# Designing a minibinder against an ABM domain-containing protein

The target was an ABM domain-containing protein from Verrucomicrobiales, possibly a single domain of it: MADHSSVVSIHPYFKIHEGKLDEVKALLPEFVAKVEDEEAALYYNFTLNGDELFCREGYVGAAGALAHVENVGPELDLLFSLVEMTRMEIHGPAEELEKLREPFAALNPTWWNYQCGLTGQGE

The starting design was a 76-residue minibinder: SLLKRVLKEMISPEMSFRERIFAAYLIQLLEEEEEEEEEEEDEEEAEELLDYFERKYGESHSAFLQRLRARLAAAQ

Predicted structure:
């Protein structure tokens, strides 16, 4: 019940500043190390396409997403000196997203209300 | 709870992104707490919760937590 209706995923799209690819790649493991402590992080994976960086990340509810941004605040500050965020999407149950509208407003995300989806595979 | 109400009243558009995230995070922690606090116990529990937050987050959010403590004191 809670697992299916409470997942919040963040979809940040970044363009890496010219000449900064190696610095970005060196920073990514520091994010991952921080996330290993987050009980509410469900998946967290950086992907690259040339100079475009993306993170596939999902959390248990709005609380998990907020805990994540609080946890990696310093690393985010460093990352934003190396990249520009070109798009931000936040997906999740409408009730959970309402808890995020105010704190995330400055990032100007688009909001995607959960409708339905595959739950964990059975046996 | 008293601390959650004080936190909500404190939030404003003038706060930084990091402060707005932290405030929202604390509010969610307080809402996830299973125990429903009695009204007469709110002041003591608010003090205990704030002491805990200051111990845990005091290095990263000292100025915000000082303002929160001042507002809590004014609300009592």
């Amino acid at each position: 019940m809670a697992d299916h209706s409470s997942v919040v995923s963040i979809h940040p799209y970044f363009k890496i500043h010219e000449g900064k690819l190696d610095e970005v790649k060196a920073l990514l493991p520091e994010f991952v190390a921080k996330v290993e402590d987050e009980e509410a992080a469900l998946y967290y994976n950086f992907t690259l396409n040339g100079d475009e960086l993306f993170c596939r990340e999902g959390y248990v509810g709005a609380a998990g997403a907020l805990a994540h941004v609080e946890n990696v605040g310093p690393e985010l500050d460093l990352l934003f000196s190396l990249v520009e965020m070109t798009r931000m999407e936040i997906h999740g149950p409408a009730e959970e997203l309402e808890k995020l509208r105010e704190p995330f407003a400055a990032l100007n995300p688009t909001w995607w209300n959960y409708q339905c989806g595959l739950t964990g595979q059975g046996e | 709870s008293l601390l959650k109400r004080v936190l909500k009243e404190m939030i404003s558009p003038e706060m930084s992104f990091r402060e707005r995230i932290f405030a929202a995070y604390l509010i969610q922690l307080l809402e996830e707490e299973e125990e429903e606090e009695e009204e007469e116990e709110d002041e003591e529990e608010a003090e205990e919760l704030l002491d805990y937050f200051e111990r845990k987050y005091g290095e990263s959010h000292s100025a915000f937590l000082q303002r929160l403590r001042a507002r809590l004191a004014a609300a009592q």

The site lay on target helices, where hydrophobic Leu66, Val69, Pro103, Phe104 and Leu107 were accompanied by acidic Glu70, Asp77 and Glu102. The binder met it mainly through helix 2, with a contribution from helix 3.

Every structure and binding effect described here was computed rather than measured. Each step made one substitution in the reference, meaning the best design so far, which was initially the starting design.

## 1. R20Q

Binder Arg20, in helix 2, lay against target Glu102 and formed a salt bridge with it. Compared with the reference, R20Q was predicted to be about equivalent.

Gln20 only grazed target Glu102 and Pro103. Losing the charge pair cost little, which suggested that a neutral polar residue could serve here. The starting design remained the reference.

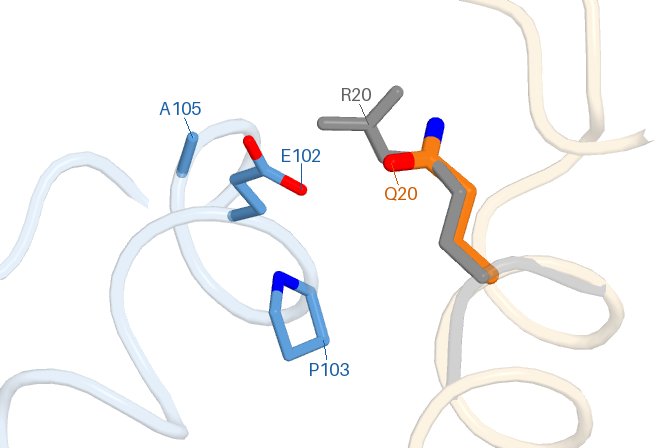
R20Q beside target Glu102, Pro103 and Ala105, with the old side chain gray, the new one orange and target residues blue. The close-ups each come from a single predicted structure, whose polar contacts are dashed; the text follows the consensus of the predictions, so the two can differ.

## 2. I21V

Binder Ile21, in helix 2, nestled among target Leu66, Val69, Glu70, Pro103 and Phe104. Taken on its own, I21V appeared roughly neutral for predicted binding and was not kept.

Val21 reached only Leu66 and Val69. Meanwhile, binder Phe17 gained contact with target Phe104, and binder Gln28 lost contact with target Lys99. Valine is smaller but still branched and hydrophobic, so it probably preserved the most useful packing.

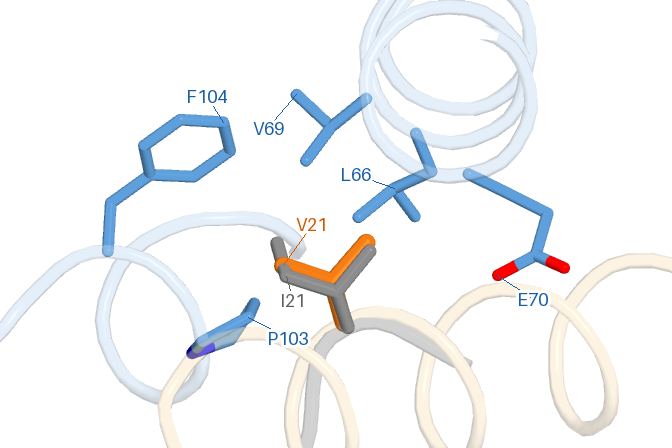
I21V among target Leu66, Val69, Glu70, Pro103 and Phe104.

## 3. R20Y

Tyrosine replaced binder Arg20, the salt-bridge partner of target Glu102. When we introduced R20Y, we saw far looser predicted binding, and the reference stood.

The variant could not be placed reliably on the target. Because glutamine had been tolerated, the bulky, rigid ring was a likelier cause than the missing charge.

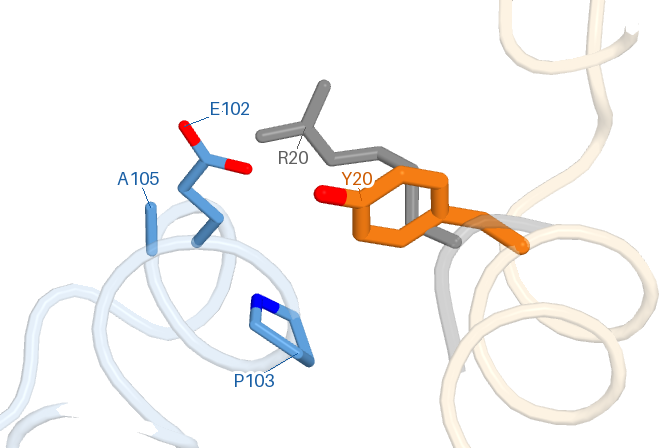
R20Y near target Glu102, Pro103 and Ala105.

## 4. R20F

Phenylalanine, which lacks tyrosine's hydroxyl, took the place of binder Arg20 opposite target Glu102. Variant R20F behaved as a severely compromised binder in the prediction and was dropped.

Again, no dependable binding arrangement emerged. The shared result pointed to the aromatic ring itself as a poor match for this position.

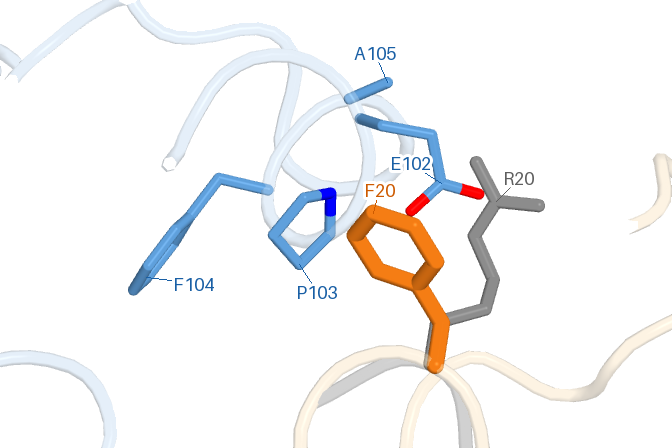
R20F laid onto the earlier design's pose, near target Glu102, Pro103, Phe104 and Ala105.

## 5. L72Y

Binder Leu72, in helix 3, had no consistent contact with the target. Against the reference, L72Y was predicted to bind more strongly, and it became the new reference.

Tyr72 made no lasting target contact either. Binder Phe17 picked up target Phe104 while binder Gln28 let go of target Lys99, but the same shifts had accompanied the neutral I21V. The contacts therefore did not explain the gain, though an effect on the binder's own helix packing was possible.

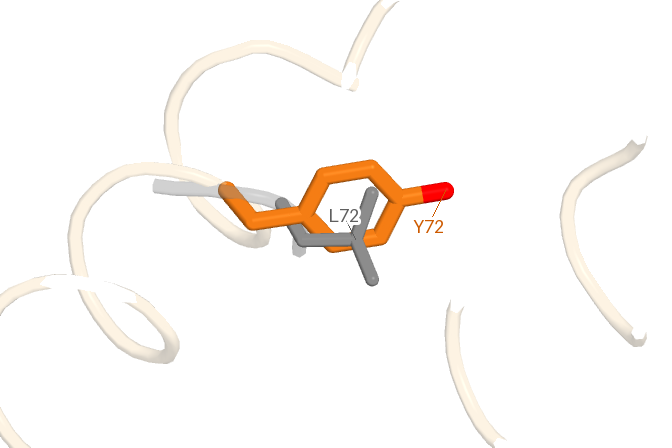
L72Y, with no target residue near enough to be drawn.

## 6. F17Y

Binder Phe17, in helix 2, now rested on target Val69, Phe104 and Leu107. Taken on its own, F17Y appeared to disfavor predicted binding strongly, so phenylalanine stayed.

The modelled complex was too uncertain to assign new contacts. Tyrosine adds only a hydroxyl, but burying that group among hydrophobic side chains without a hydrogen-bond partner may have been costly.

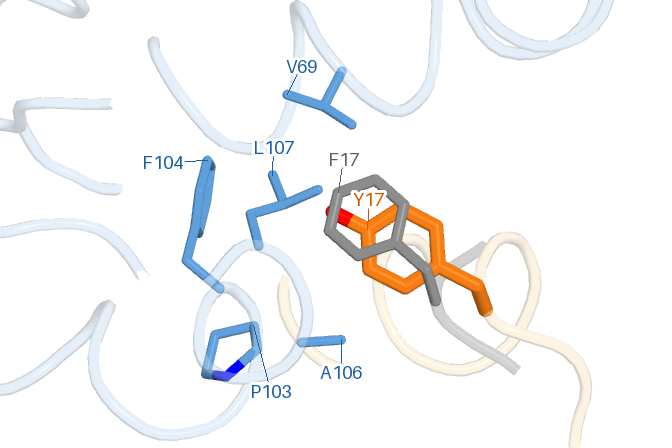
F17Y facing target Val69, Phe104 and Leu107.

## 7. I21P

Proline replaced binder Ile21, whose contacts ran from target Leu66, Val69 and Glu70 across to Pro103 and Phe104. Introducing I21P gave much looser computed binding, and it was discarded.

No trustworthy pose was found. Unlike valine, proline lacks the backbone amide hydrogen that a helix uses for hydrogen bonding, so it probably distorted helix 2 in the middle of the interface.

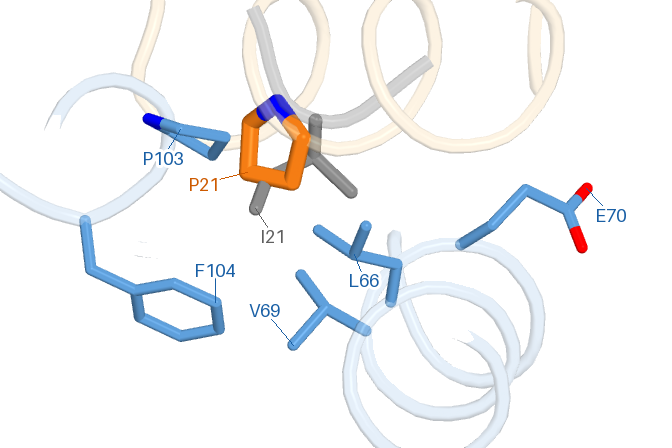
I21P among target Leu66, Val69, Glu70, Pro103 and Phe104.

## 8. F17M

Methionine replaced the ring of binder Phe17 that covered target Val69, Phe104 and Leu107. Variant F17M was modelled as a much poorer binder and was not retained.

Its position on the target was unresolved. Hydrophobicity alone seemed insufficient here, perhaps because a flexible chain could not reproduce the broad, flat surface of a phenyl ring.

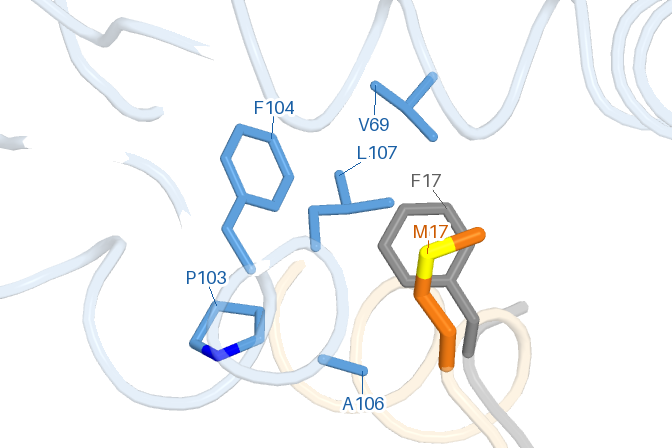
F17M beside target Val69, Phe104 and Leu107.

## 9. R20Y

Tyrosine was tried again at binder position 20, now with L72Y present and with the outgoing Arg20 still paired to target Glu102. Relative to this reference, R20Y was predicted to be far weaker and was set aside.

As before, the variant had no reliable placement. The substitution in helix 3 had apparently done nothing to accommodate a ring here.

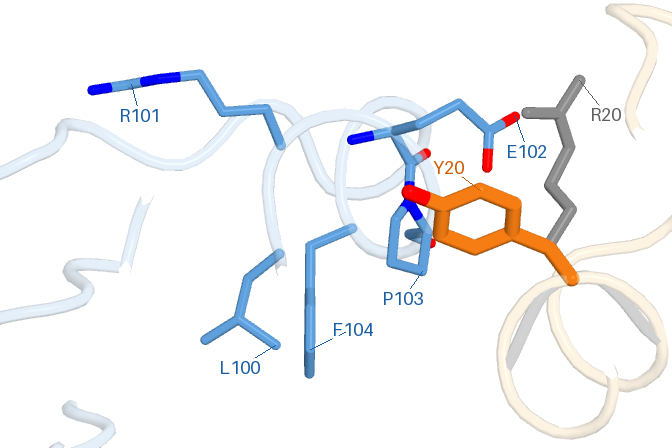
R20Y laid onto the earlier design's pose, alongside target Leu100 through Phe104.

## 10. H61Y

Binder His61, in helix 3, leaned on target Glu70 and hydrogen-bonded to it. By itself, H61Y appeared to weigh heavily against binding in the model, and histidine was retained.

The prediction did not settle on a clear complex. Tyrosine can also donate a hydrogen bond, but its hydroxyl lies farther from the backbone and may have been unable to match histidine's geometry.

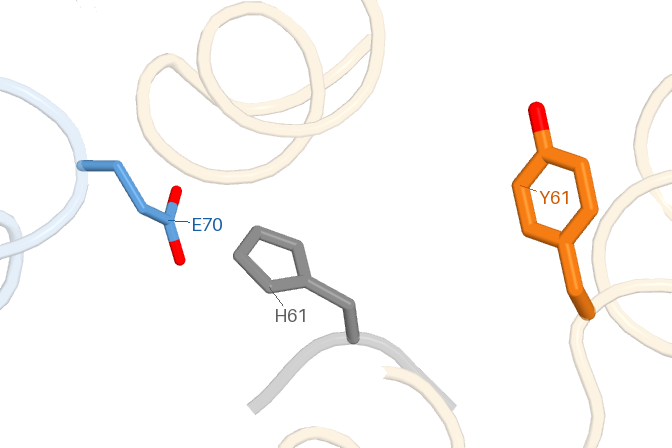
H61Y laid onto the earlier design's pose, with target Glu70.

## 11. A24E

The methyl group of binder Ala24, in helix 2, was tucked against target Leu66 and Pro103. When we introduced A24E, predicted binding became far looser, leaving the reference unchanged.

No new contacts could be read with confidence. Glutamate probably brought too much bulk into a tight nonpolar space, along with a negative charge ill suited to an already acidic site.

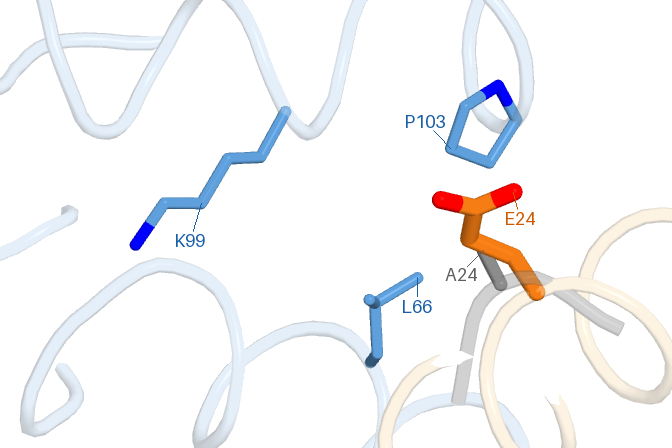
A24E near target Leu66, Lys99 and Pro103.

## 12. Y25W

Binder Tyr25, in helix 2, lay across target Leu66 and Ala67. Variant Y25W behaved computationally as a badly compromised binder and was not carried forward.

It lacked a convincing bound arrangement. Tryptophan preserved the aromatic character, but its wider, fused rings may not have fitted against this stretch of target helix.

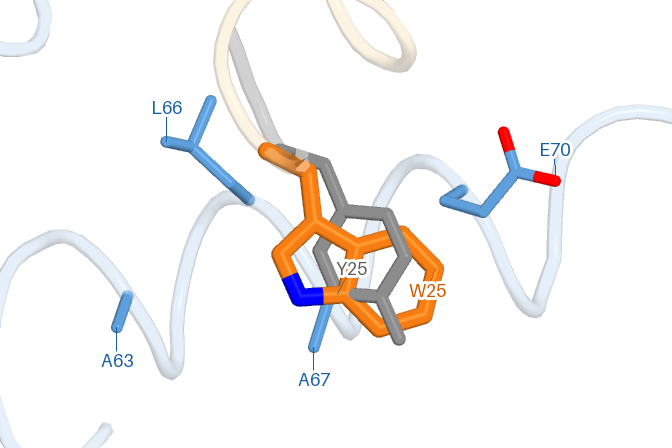
Y25W beside target Ala63, Leu66, Ala67 and Glu70.

## 13. H61R

Arginine replaced binder His61, which touched and hydrogen-bonded to target Glu70. Versus the reference, H61R was predicted to bind far more weakly, so His61 stayed.

The variant could not be positioned with any certainty. Although arginine often pairs with glutamate, this result and H61Y together suggested that the position needed histidine's compact shape and shorter reach.

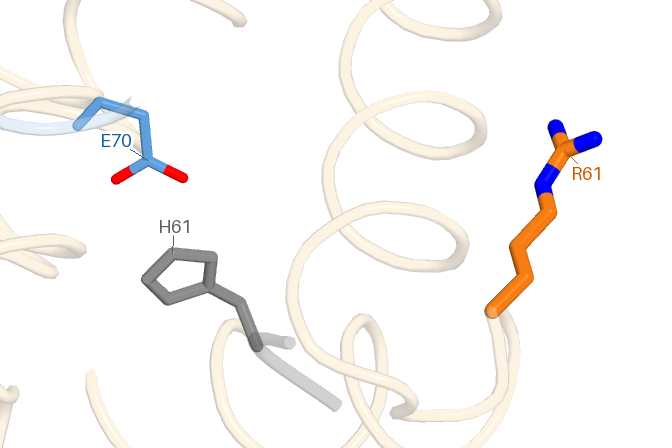
H61R laid onto the earlier design's pose, with target Glu70.

## 14. S60R

Binder Ser60, in helix 3, only brushed target Glu70. Taken on its own, S60R appeared to favor predicted binding, and it joined L72Y in the reference.

Arg60 formed a salt bridge with target Glu70, hydrogen-bonded to that residue's backbone and rested on target Pro74. These additions probably outweighed its proximity to the positive charge of target Lys34 and the loss of contact between binder Phe17 and target Phe104. Here, arginine could engage Glu70 while leaving binder His61 in place.

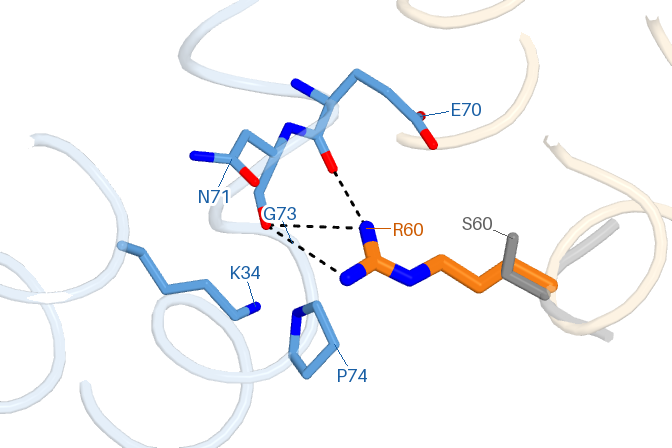
S60R near target Lys34, Glu70 and Pro74.

## 15. F17W

In the updated reference, binder Phe17 contacted target Val69 and Leu107. Introducing F17W produced much looser modelled binding, and it was rejected.

Trp17 still touched Val69 and Leu107, while binder Ile11, in a loop, lost contact with target Glu102. The larger ring may have shifted how the binder sat, but these contacts did not fully explain so large a decline.

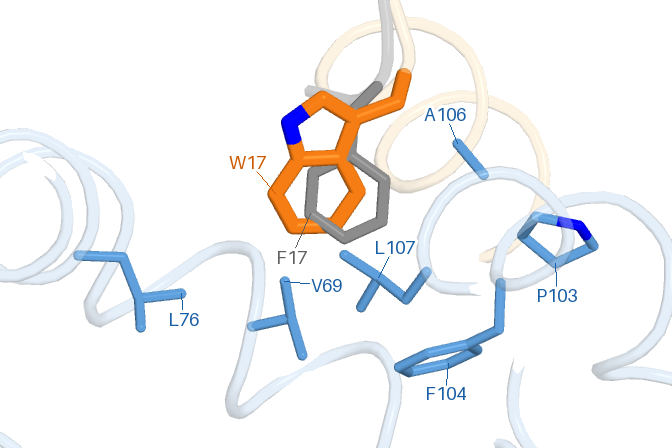
F17W among target Val69, Leu76, Phe104 and Leu107.

## 16. E37A

Binder Glu37, in a glutamate-rich stretch of helix 2, made no persistent target contact. Variant E37A behaved much like the reference in predicted binding and was not adopted.

Ala37 also stayed clear of the interface. Alanine suits helices well, and the removed charge apparently mattered little.

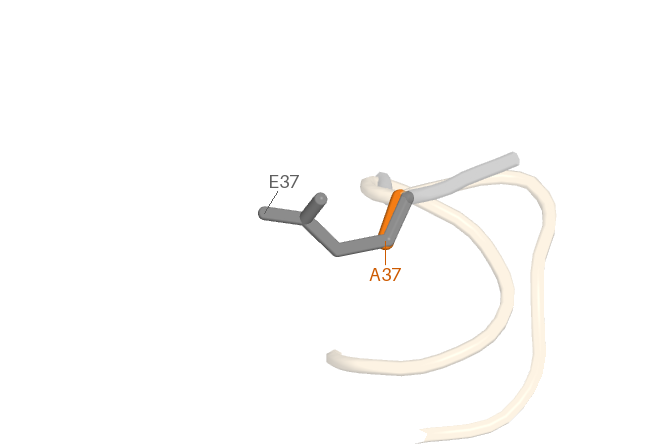
E37A, with no target residue close enough to show.

## 17. R20N

Asparagine replaced binder Arg20, which still formed its salt bridge with target Glu102. Compared with the reference, R20N was predicted to be far stronger, and it was carried forward with L72Y and S60R.

Asn20 gave up the salt bridge and settled against target Pro103, while binder Phe17 regained target Phe104. A short polar side chain may have let helix 2 seat better than arginine or an aromatic ring allowed. The slightly longer glutamine had brought no gain, although it was tested in an earlier reference, so length was not the only difference.

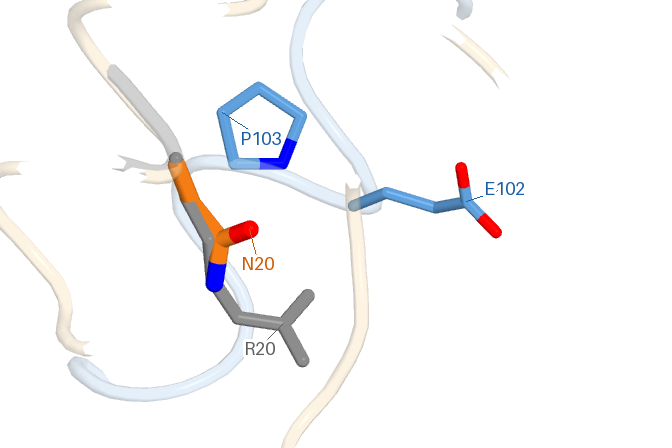
R20N beside target Glu102 and Pro103.

## 18. L49A

Binder Leu49, in helix 3, had no stable contact with the target. On its own, L49A appeared to disfavor computed binding, and leucine was kept.

Ala49 did not engage the target either, but binder Ile21 lost contact with target Glu70. Trimming the leucine may have loosened internal packing that supported the binding face.

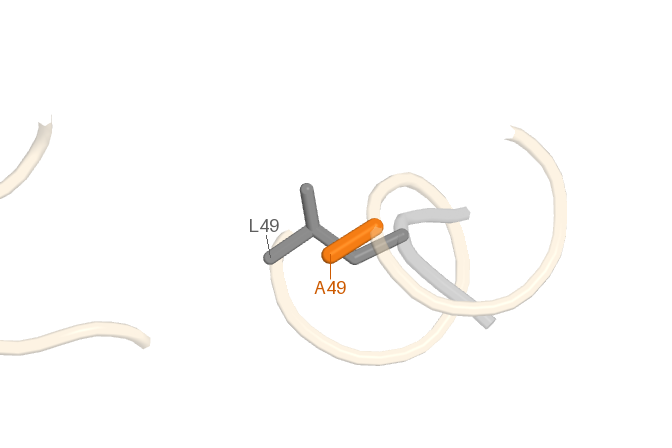
L49A, with no target residue within drawing range.

## The final design and what the target wanted

The best design combined R20N, S60R and L72Y: SLLKRVLKEMISPEMSFRENIFAAYLIQLLEEEEEEEEEEEDEEEAEELLDYFERKYGERHSAFLQRLRARYAAAQ

It was predicted to bind far better than the starting design, and its interface was modelled with confidence.

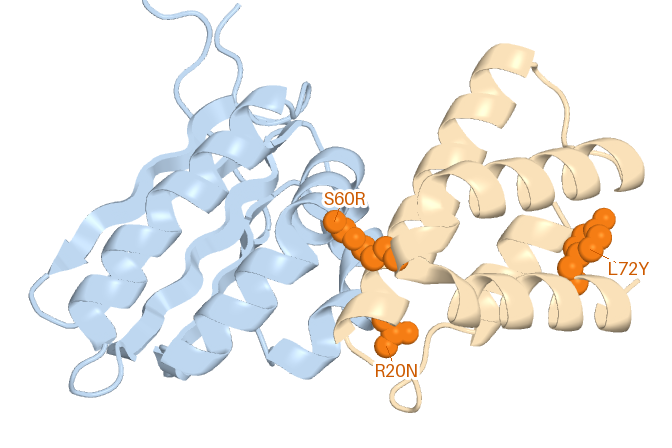
The whole final complex, with the target pale blue, the binder pale orange and the side chains changed by R20N, S60R and L72Y as orange spheres.

The predictions favored a closely fitted hydrophobic face on binder helix 2. Phe17 covered target Val69, Phe104 and Leu107, and none of its tested replacements was tolerated. Binder position 21 accepted branched isoleucine or valine, while small Ala24 and aromatic Tyr25 lay against target Leu66. At binder position 20, short, neutral asparagine against target Pro103 was preferred to a salt bridge.

Around target Glu70, the predictions favored a long, positive arginine at binder position 60 beside a compact, hydrogen-bonding histidine at 61. Binder Phe22 also touched Glu70, and binder Arg18 paired with target Asp77, though neither was varied. Away from the interface, binder Tyr72 and Leu49 were preferred, possibly for supporting the fold.

The binder substitutions to avoid, according to the predictions, were aromatic rings at 20, proline at 21, glutamate at 24, tryptophan at 17 or 25, tyrosine or methionine at 17, longer side chains at 61 and alanine at 49.